The target was a GFA family protein from Alphaproteobacteria, possibly a single domain of the full protein, and the binder was a 118-residue nanobody.

Target sequence: MRTGRCLCGSVRFAAEPRKPHIAACHCGMCRRWASGPFMAVHCRNVRFESDRHVRRFRSSDWAERGFCDRCGSTLFYHMLGSDEYGMAAGLFDDLKGLQFALQLYIDHKPDFYAFAQQTRTLTEADIVARNPGSK

Starting nanobody: QVQLVESGGGLVQAGGSLRLSCAASRSGFRADLMGWYRQAPGKQRELVADIFDNRITYYADSVKGRFTIARDNAKNTAYLQMNSLKPEDTAVYYCNADWYNPFMPELWGQGTQVTVSS

Here is the predicted structure of the unmutated complex.
């Protein structure tokens, strides 16, 4: 279990990473939401100390996005009907042992940035083939 | 059902080497990620190394320079070459396979014991 919090501390959580890997999502929805790629750790067993300031926005038929309603911190992407969360990587108290390993929607990445690390990359087509109901 | 079958564990003296293998039980198996975790008594299971299907690799700091992970995508097999073994490497080593599909469960092997005597 790893712990984290939003910028103002009103949202505090514990989560279990499925892998100790950070993924960056370059899709248009993530870029509008996070003002850049959404960098997350894929987690299960997410527990909030309190959900009082956790605001949820249903961003598609299959997913919701969470944010702190006090400070606006991006918190998570959640696949509805599952225990699968993308927790914003910057929220964790201790980043030791987390490795940047994966980029999603690489074909949607704008040209003005790039990461120096070599990672696994997936295009939209790769993701749709793995998750046919997802967009 | 696909099973992951581990081999190559055992007892070895410090400074020695072992090579672990993990094979999928069904042809046509393709995991996006294969890797090795270990669990020592009283400790949490920890990532040792993993390898993506494009062969990009990641290693825990404690094993960098001593361990090498590889995979044969045609055989759906992952290998862990463990050199310069230390007593601290003593653990049960588990093979793991995963996909980029949130509804598909990851697979775990049954584990193979590695014991490094001083």
């Amino acid at each position: 279990m790893r712990t984290g919090r939003c910028l103002c501390g009103s949202v505090r959580f514990a989560a279990e990473p499925r892998k100790p890997h950070i993924a960056a999502c370059h899709c248009g929805m993530c870029r509008r939401w996070a003002s850049g790629p959404f960098m997350a750790v894929h987690c299960r067993n997410v527990r909030f100390e309190s959900d009082r300031h956790v605001r949820r926005f249903r961003s598609s038929d299959w997913a919701e996005r969470g944010f702190c309603d006090r400070c606006g911190s991006t918190l998570f992407y959640h696949m509805l009907g599952s225990d699968e969360y993308g927790m914003a990587a910057g929220l964790f108290d201790d980043l030791k042992g987390l490795q940047f390993a994966l980029q999603l929607y690489i074909d949607h990445k704008p040209d003005f940035y790039a990461f120096a690390q070599q990672t696994r990359t997936l295009t939209e087509a790769d993701i749709v083939a793995r998750n046919p109901g997802s967009k | 059902q696909v099973q992951l079958v581990e081999s190559g564990g055992g007892l070895v003296q410090a400074g020695g080497s072992l090579r672990l293998s993990c094979a999928a039980s069904r042809s046509g198996f393709r995991a996006d990620l294969m890797g090795w975790y270990r669990q020592a008594p009283g400790k949490q299971r920890e990532l040792v190394a993993d390898i993506f299907d494009n062969r990009i690799t990641y290693y825990a700091d404690s094993v960098k320079g001593r361990f090498t992970i590889a995979r044969d995508n045609a055989k759906n097999t992952a290998y862990l070459q463990m050199n310069s073994l230390k007593p601290e490497d003593t653990a049960v080593y588990y093979c793991n396979a995963d996909w980029y599909n949130p509804f598909m469960p990851e697979l775990w092997g049954q584990g193979t014991q590695v014991t490094v005597s001083s």

The site spanned strands, loops and a helix. It included the basic target residues Arg18, Lys19, Arg44, Arg120 and Arg130, along with His21 and nonpolar side chains such as Met79, Ala101, Leu102 and Leu122. Residues are numbered sequentially along each chain, not by an antibody scheme.

All structures and binding outcomes here were computed, not measured. Each trial made one or more swaps in the parent, the best design up to that point, and was compared with it.

## Trial 1: Y100N

With Y100N, the complex was predicted to be far more loosely bound. In the parent, Tyr100 of CDR3 rested against the target's Leu102 and Leu122. The variant could not be placed reliably on the target, perhaps because a small, polar asparagine is a poor cover for leucines.

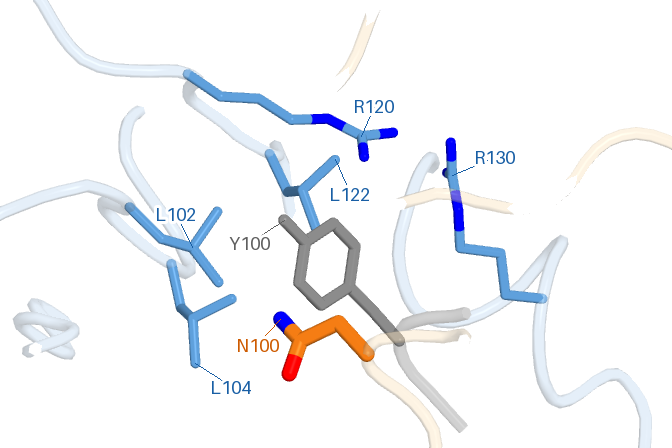
Y100N near target Leu102 and Leu122, with the old side chain in gray, the new one in orange and target residues in blue. In every panel, a dashed line is a polar contact in that particular model; some don't hold up in repeat predictions, and the text doesn't count them.

## Trial 2: D98W/Y100F/M104D

The D98W/Y100F/M104D mutant was expected to bind much less avidly than the parent. In CDR3, Asp98 had formed salt bridges with target Arg18 and Lys19, Tyr100 had touched the leucines, and Met104 had hydrogen-bonded to Arg18 through its backbone. No convincing complex emerged. Trading a paired charge for a bulky tryptophan was a plausible cause, but the three swaps could not be separated.

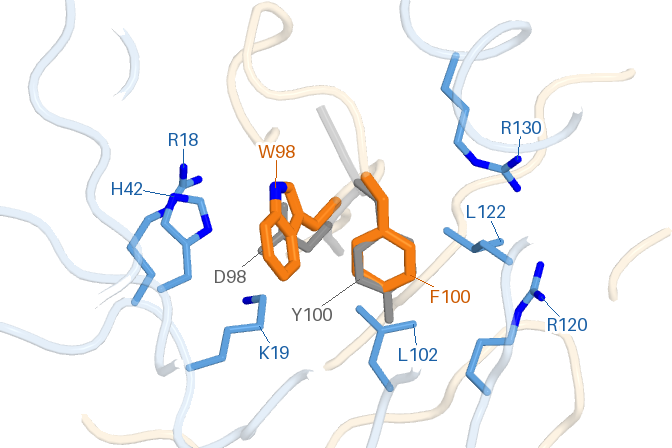
Y100F and D98W, with target Arg18, Lys19, Leu102 and Leu122.

## Trial 3: D32S/D53G/Y58N

The predicted effect of D32S/D53G/Y58N on binding was strongly unfavorable. Asp32 in CDR1 had paired with target Arg130, and Asp53 in CDR2 with Arg120, while Tyr58 had leaned on His21 and Gln99. The swaps removed both charges and the ring at once, and any of those losses might explain why the variant had no dependable placement.

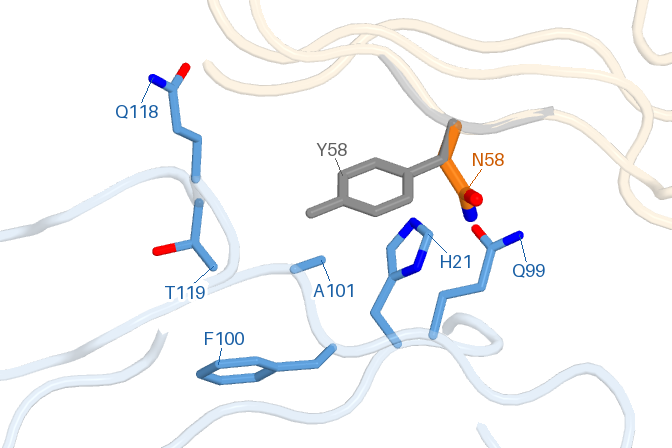
Y58N laid onto the parent's pose, near target His21, Gln99, Phe100 and Ala101.

## Trial 4: F52Y/N96Y

With F52Y/N96Y, the modelled complex seemed much more loosely bound. Phe52 in CDR2 had sat against target Ala101 and Arg120, and Asn96 in CDR3 had hydrogen-bonded to Lys19. Both swaps added bulk at existing contacts, so crowding at either could explain the uncertain docking that followed.

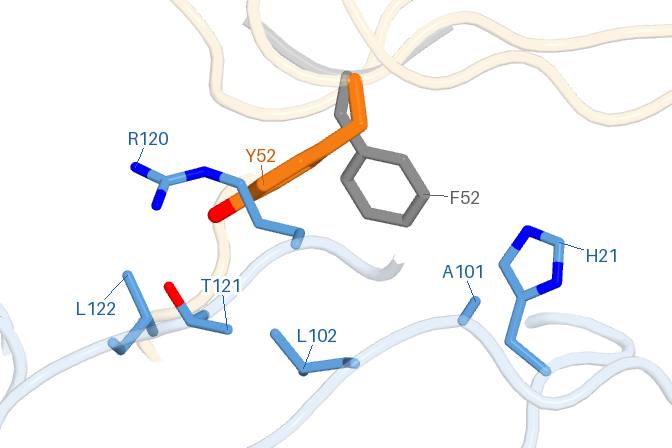
F52Y laid onto the parent's pose, near target His21, Ala101 and Arg120.

## Trial 5: D50Q/N54D

The D50Q/N54D mutant was predicted to bind far less avidly than the parent. In CDR2, Gln50 kept Asp50's hydrogen bond to target His21 but lost its packing there. Asp54 still touched Arg120, as Asn54 had, and added a salt bridge. Elsewhere, binder Ile56 left Gln118, and binder Asn101 lost its hydrogen bond to the Arg130 backbone. The new charge pair evidently did not make up for the rest.

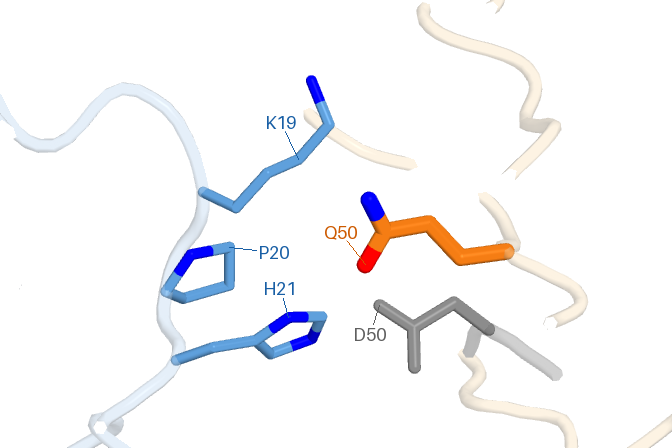
D50Q, with target Lys19, Pro20 and His21.

## Trial 6: F52Y

The computed effect of F52Y alone was strongly unfavorable. Adding just a hydroxyl to the ring that met target Ala101 and Arg120 left the nanobody without a credible position. That suggested a snug spot with little room for an extra polar group. This swap alone could have accounted for trial 4, leaving the effect of N96Y unknown.

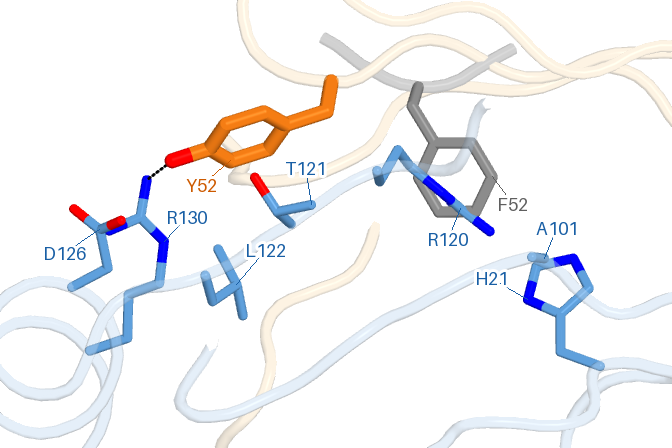
F52Y, with target His21, Ala101, Arg120 and Leu122.

## Trial 7: W99L

With W99L, the complex was predicted to be more loosely bound. Trp99 in CDR3 had only grazed target Arg18, and Leu99 only grazed Arg130. The clearer changes were farther along the loop, where binder Pro102 and Phe103 both lost target Met79 and Pro102 picked up Asn131. The tryptophan may have mattered by holding CDR3 in shape.

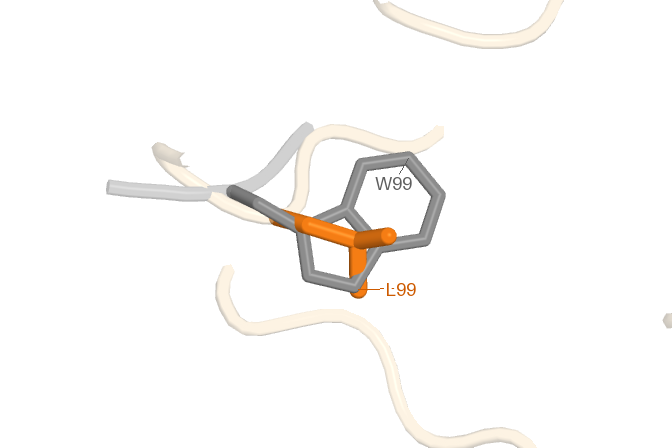
W99L, with no target residue close enough to be drawn.

## Trial 8: N54S

The N54S mutant was expected to bind much less avidly than the parent. Asn54 in CDR2 had lain against target Arg120, and with serine there the model found no trustworthy arrangement. The smaller side chain may have covered the arginine less well, though that contact hardly explained so large an effect.

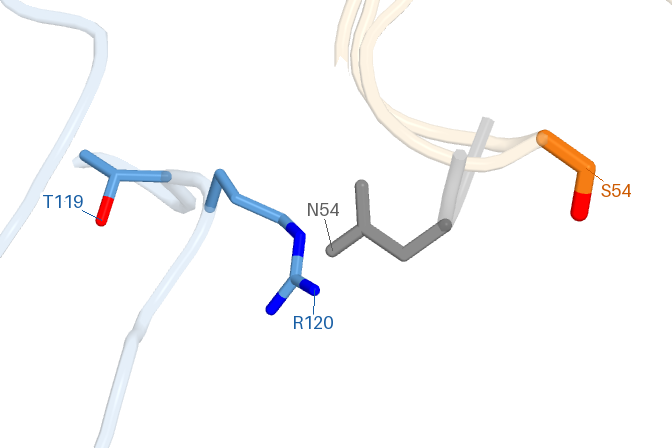
N54S laid onto the parent's pose, near target Thr119 and Arg120.

## Trial 9: R55G/Y100F

The predicted effect of R55G/Y100F was favorable, and this design became the parent. Neither arginine nor glycine at CDR2 position 55 made lasting contact with the target. Binder Phe100 kept Leu102 and Leu122, added packing against Arg120 and Arg130, and hydrogen-bonded to Asn131 through its backbone. Binder Tyr58 gained a hydrogen bond to the Ala101 backbone, while Ile56 lost Gln118.

Without its hydroxyl, the ring may have settled better among the leucines and the greasy stems of the arginines. Removing a positive charge near a basic site could also have helped, so neither swap could take sole credit.

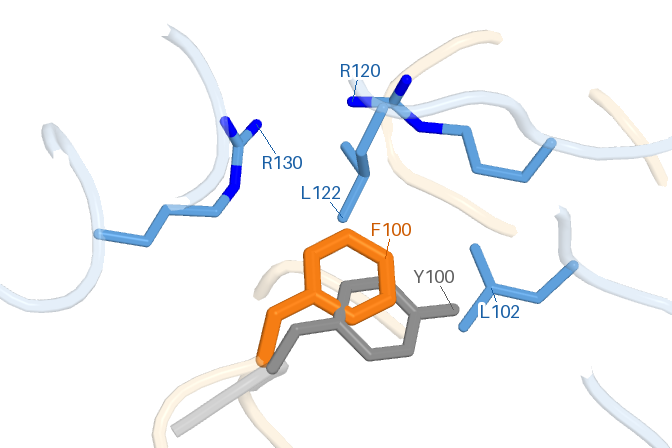
Y100F, with target Leu102, Arg120, Leu122 and Arg130.

## Trial 10: F100E

With F100E, the modelled complex seemed more loosely bound. Glu100 still touched the target's leucines, but it lost the ring's contacts with Arg120, Arg130 and Asn131 and formed no salt bridge. Binder Asp53 also lost its pairing with Arg130, and Tyr58 and Tyr59 lost contacts, although Ile56 and Asn101 gained some. Despite the nearby arginines, this spot appeared to prefer a nonpolar ring to an acid.

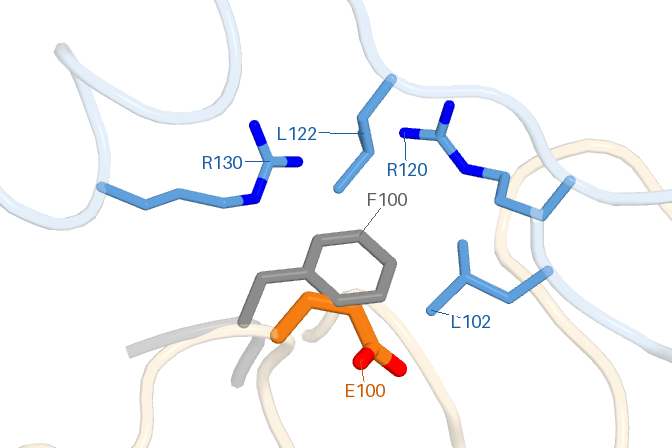
F100E, with target Leu102, Arg120, Leu122 and Arg130.

## Trial 11: Y58F

The Y58F mutant was predicted to bind more avidly than the parent and replaced it. Tyr58 in CDR2 had contacted target His21, Gln99, Phe100 and Ala101, and had hydrogen-bonded to the backbone at Phe100, Ala101 and Gln118. Phe58 kept only the packing against Gln99, Phe100 and Ala101, and the binder's own Phe100 lost its bond to Asn131.

The contacts did not explain the gain. Possibly the tyrosine's hydrogen bonds had not repaid the cost of taking its hydroxyl out of water.

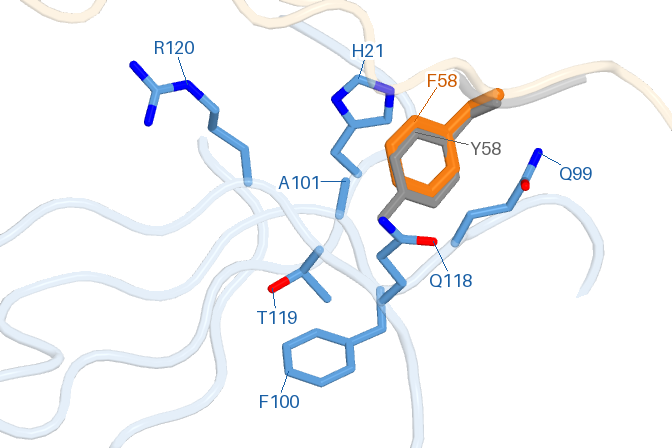
Y58F, with target His21, Gln99, Phe100, Ala101 and Gln118.

## Trial 12: P102T

The computed effect of P102T was unfavorable. Pro102 in CDR3 had touched target Met79 and made a backbone hydrogen bond to Arg18. Thr102 kept Met79 but bonded to Asn131 instead. Binder Met104 also lost its backbone bond to Arg18, and Phe103 left Ser82. Proline restricts the backbone, so it may have kept this stretch lined up with Arg18.

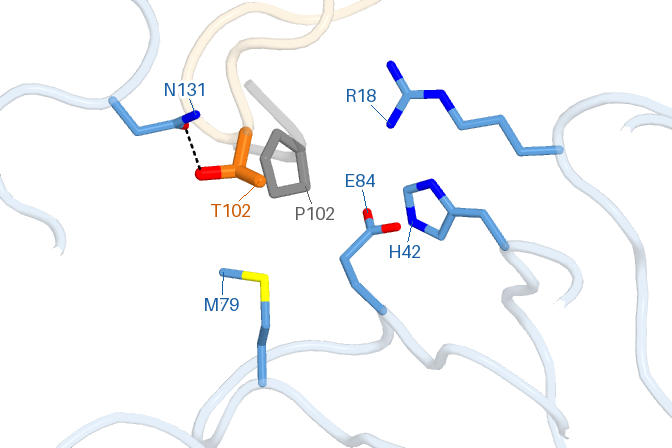
P102T, with target Arg18, Met79 and Asn131.

## Trial 13: N54V/T57A/E106D

With N54V/T57A/E106D, the complex was predicted to be more tightly bound, and all three swaps were carried forward. Val54 lay against target Arg120 as Asn54 had, and CDR2 position 57 had no persistent contact before or after. In CDR3, the shorter Asp106 preserved Glu106's salt bridges to Lys19 and Arg44. Binder Phe100 regained its backbone bond to Asn131.

Valine may have suited the arginine's stem, and aspartate has less flexibility to lose on binding than glutamate. The nearly unchanged contacts did not show which swap helped.

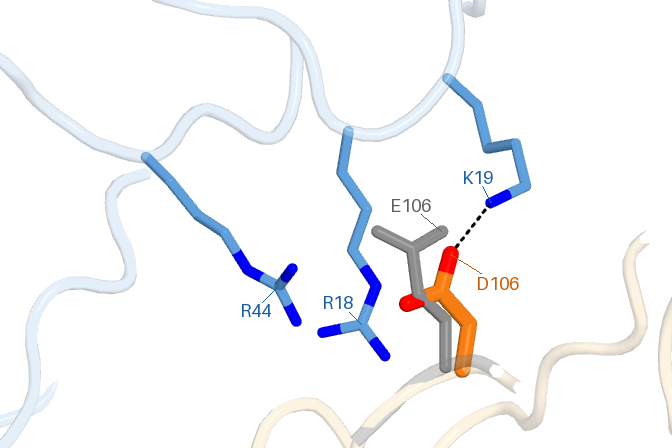
E106D, with target Arg18, Lys19 and Arg44.

## Trial 14: F52T/N96P

The F52T/N96P mutant was expected to bind far less avidly than the parent. Binder Phe52 had been nestled against target His21, Ala101 and Arg120, and Asn96 had hydrogen-bonded to Lys19. Threonine offers much less surface, while proline lacks the side-chain amide and could distort the base of CDR3. Either might explain why no reliable complex was found.

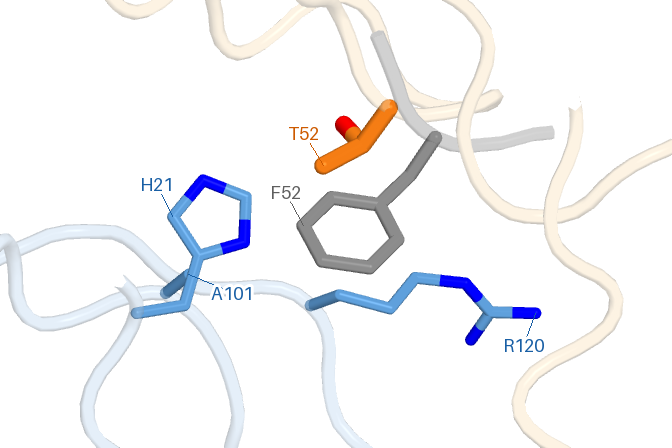
F52T, with target His21, Ala101 and Arg120.

## Trial 15: F58K

The predicted effect of F58K was unfavorable. Lys58 in CDR2 still touched target Gln99 and Ala101, but it traded packing against target Phe100 for backbone hydrogen bonds there and at Gln118. In CDR3, binder Phe100 lost Arg120, and Asn101 lost Arg130 and Asn131. As with tyrosine, hydrogen bonds from this position seemed less useful than a plain ring.

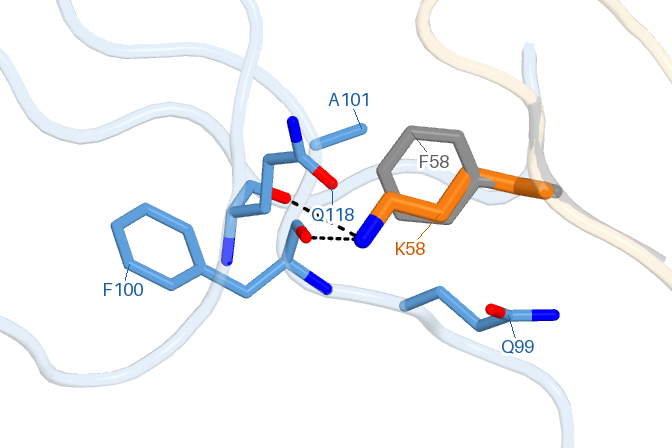
F58K, with target Gln99, Phe100, Ala101 and Gln118.

## Trial 16: I56F/N101S/P102S

With I56F/N101S/P102S, the modelled complex seemed much more loosely bound. In CDR2, Phe56 extended Ile56's contact with target Thr119 to Gln118 and Arg120. In CDR3, both serines hydrogen-bonded to Asn131, but Asn101's bond to the Arg130 backbone disappeared, as did Pro102's contacts with Arg18 and Met79. Binder Phe52, Phe58 and Phe103 also lost packing. The pattern echoed P102T, although the other swaps may have contributed.

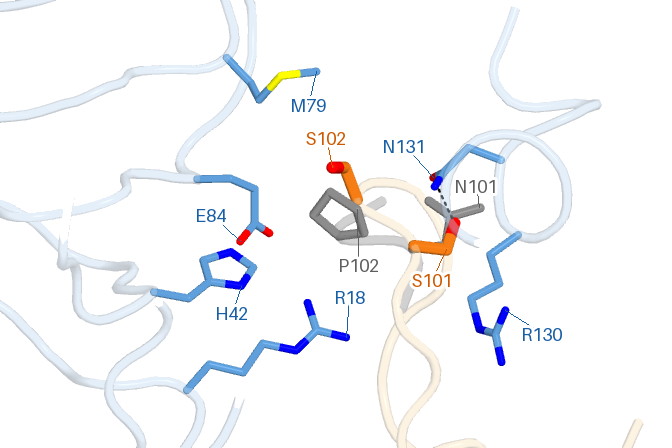
P102S and N101S, with target Arg18, Met79, Arg130 and Asn131.

## Trial 17: F52L/F100W

The F52L/F100W mutant was predicted to bind much less avidly than the parent. Leu52 in CDR2 kept target Arg120 but lost His21 and Ala101. Trp100 in CDR3 kept the leucines but lost Arg120, Arg130 and Asn131. Binder Phe58 picked up His21, while Phe103 left Ser82. Both new residues were hydrophobic, which suggested that shape mattered at one or both positions.

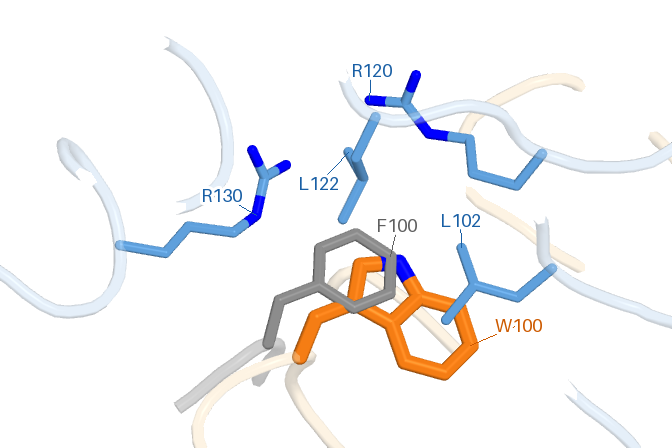
F100W, with target Leu102, Arg120, Leu122 and Arg130.

## Trial 18: D53W/D106A

The computed effect of D53W/D106A was strongly unfavorable. Asp53 in CDR2 had formed salt bridges with target Arg120 and Arg130, and Asp106 in CDR3 with Lys19 and Arg44. With both acids gone, the variant could not be docked with any certainty. Lost charge pairing was a likely cause, though the tryptophan's bulk may have added to it.

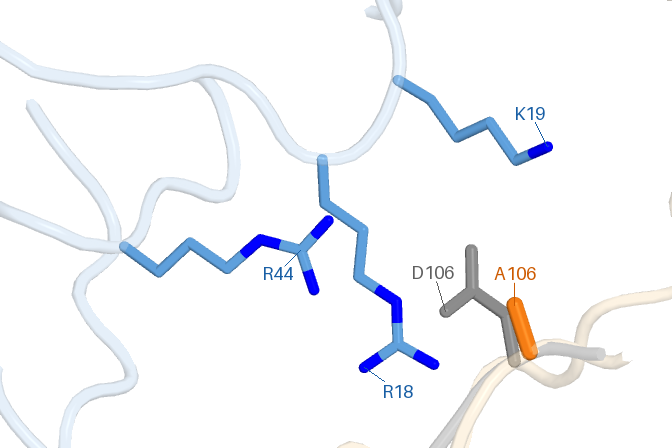
D106A, with target Arg18, Lys19 and Arg44.

## The final design

The best design came from trial 13 and carried N54V/R55G/T57A/Y58F/Y100F/E106D. It was predicted to bind far better than the starting nanobody, with a confidently modelled interface.

Final sequence: QVQLVESGGGLVQAGGSLRLSCAASRSGFRADLMGWYRQAPGKQRELVADIFDVGIAFYADSVKGRFTIARDNAKNTAYLQMNSLKPEDTAVYYCNADWFNPFMPDLWGQGTQVTVSS

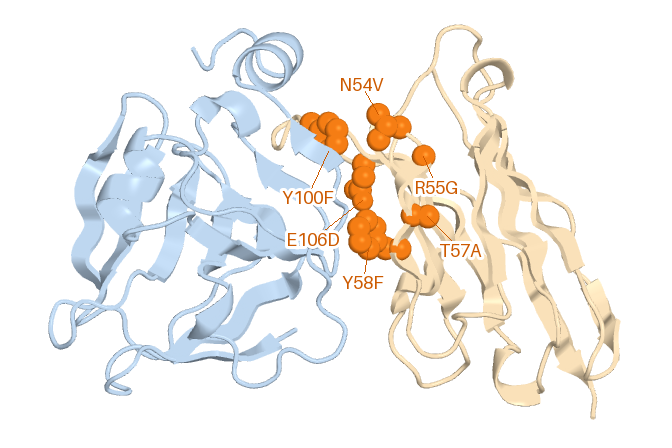
The whole final complex, with the target in pale blue, the binder in pale orange and the side chains that differ from the start as orange spheres.

## What this target wants

The predictions favored phenylalanine at three binder positions: 52 against target His21, Ala101 and Arg120; 58 along the target's Gln99–Ala101 loop; and 100 among Leu102, Leu122, Arg120 and Arg130. Single swaps supported each, since tyrosine did worse at 52, tyrosine and lysine at 58, and glutamate at 100.

Around those rings, the favored design met the target's basic residues with acids. Binder Asp32 and Asp53 faced Arg130, with Asp53 also reaching Arg120, while Asp98 faced Arg18 and Lys19, and Asp106 faced Lys19 and Arg44. Binder Asp50 and Asn96 hydrogen-bonded to His21 and Lys19. Every variant that removed one of these groups was predicted to bind far worse, but always alongside other swaps, so their individual worth remained uncertain.

The predictions also favored keeping Trp99 and Pro102, probably to shape CDR3, and accepted valine or asparagine at binder position 54, but not serine. They argued against polar replacements for the three rings, and against trading established packing or loop shape for new hydrogen bonds.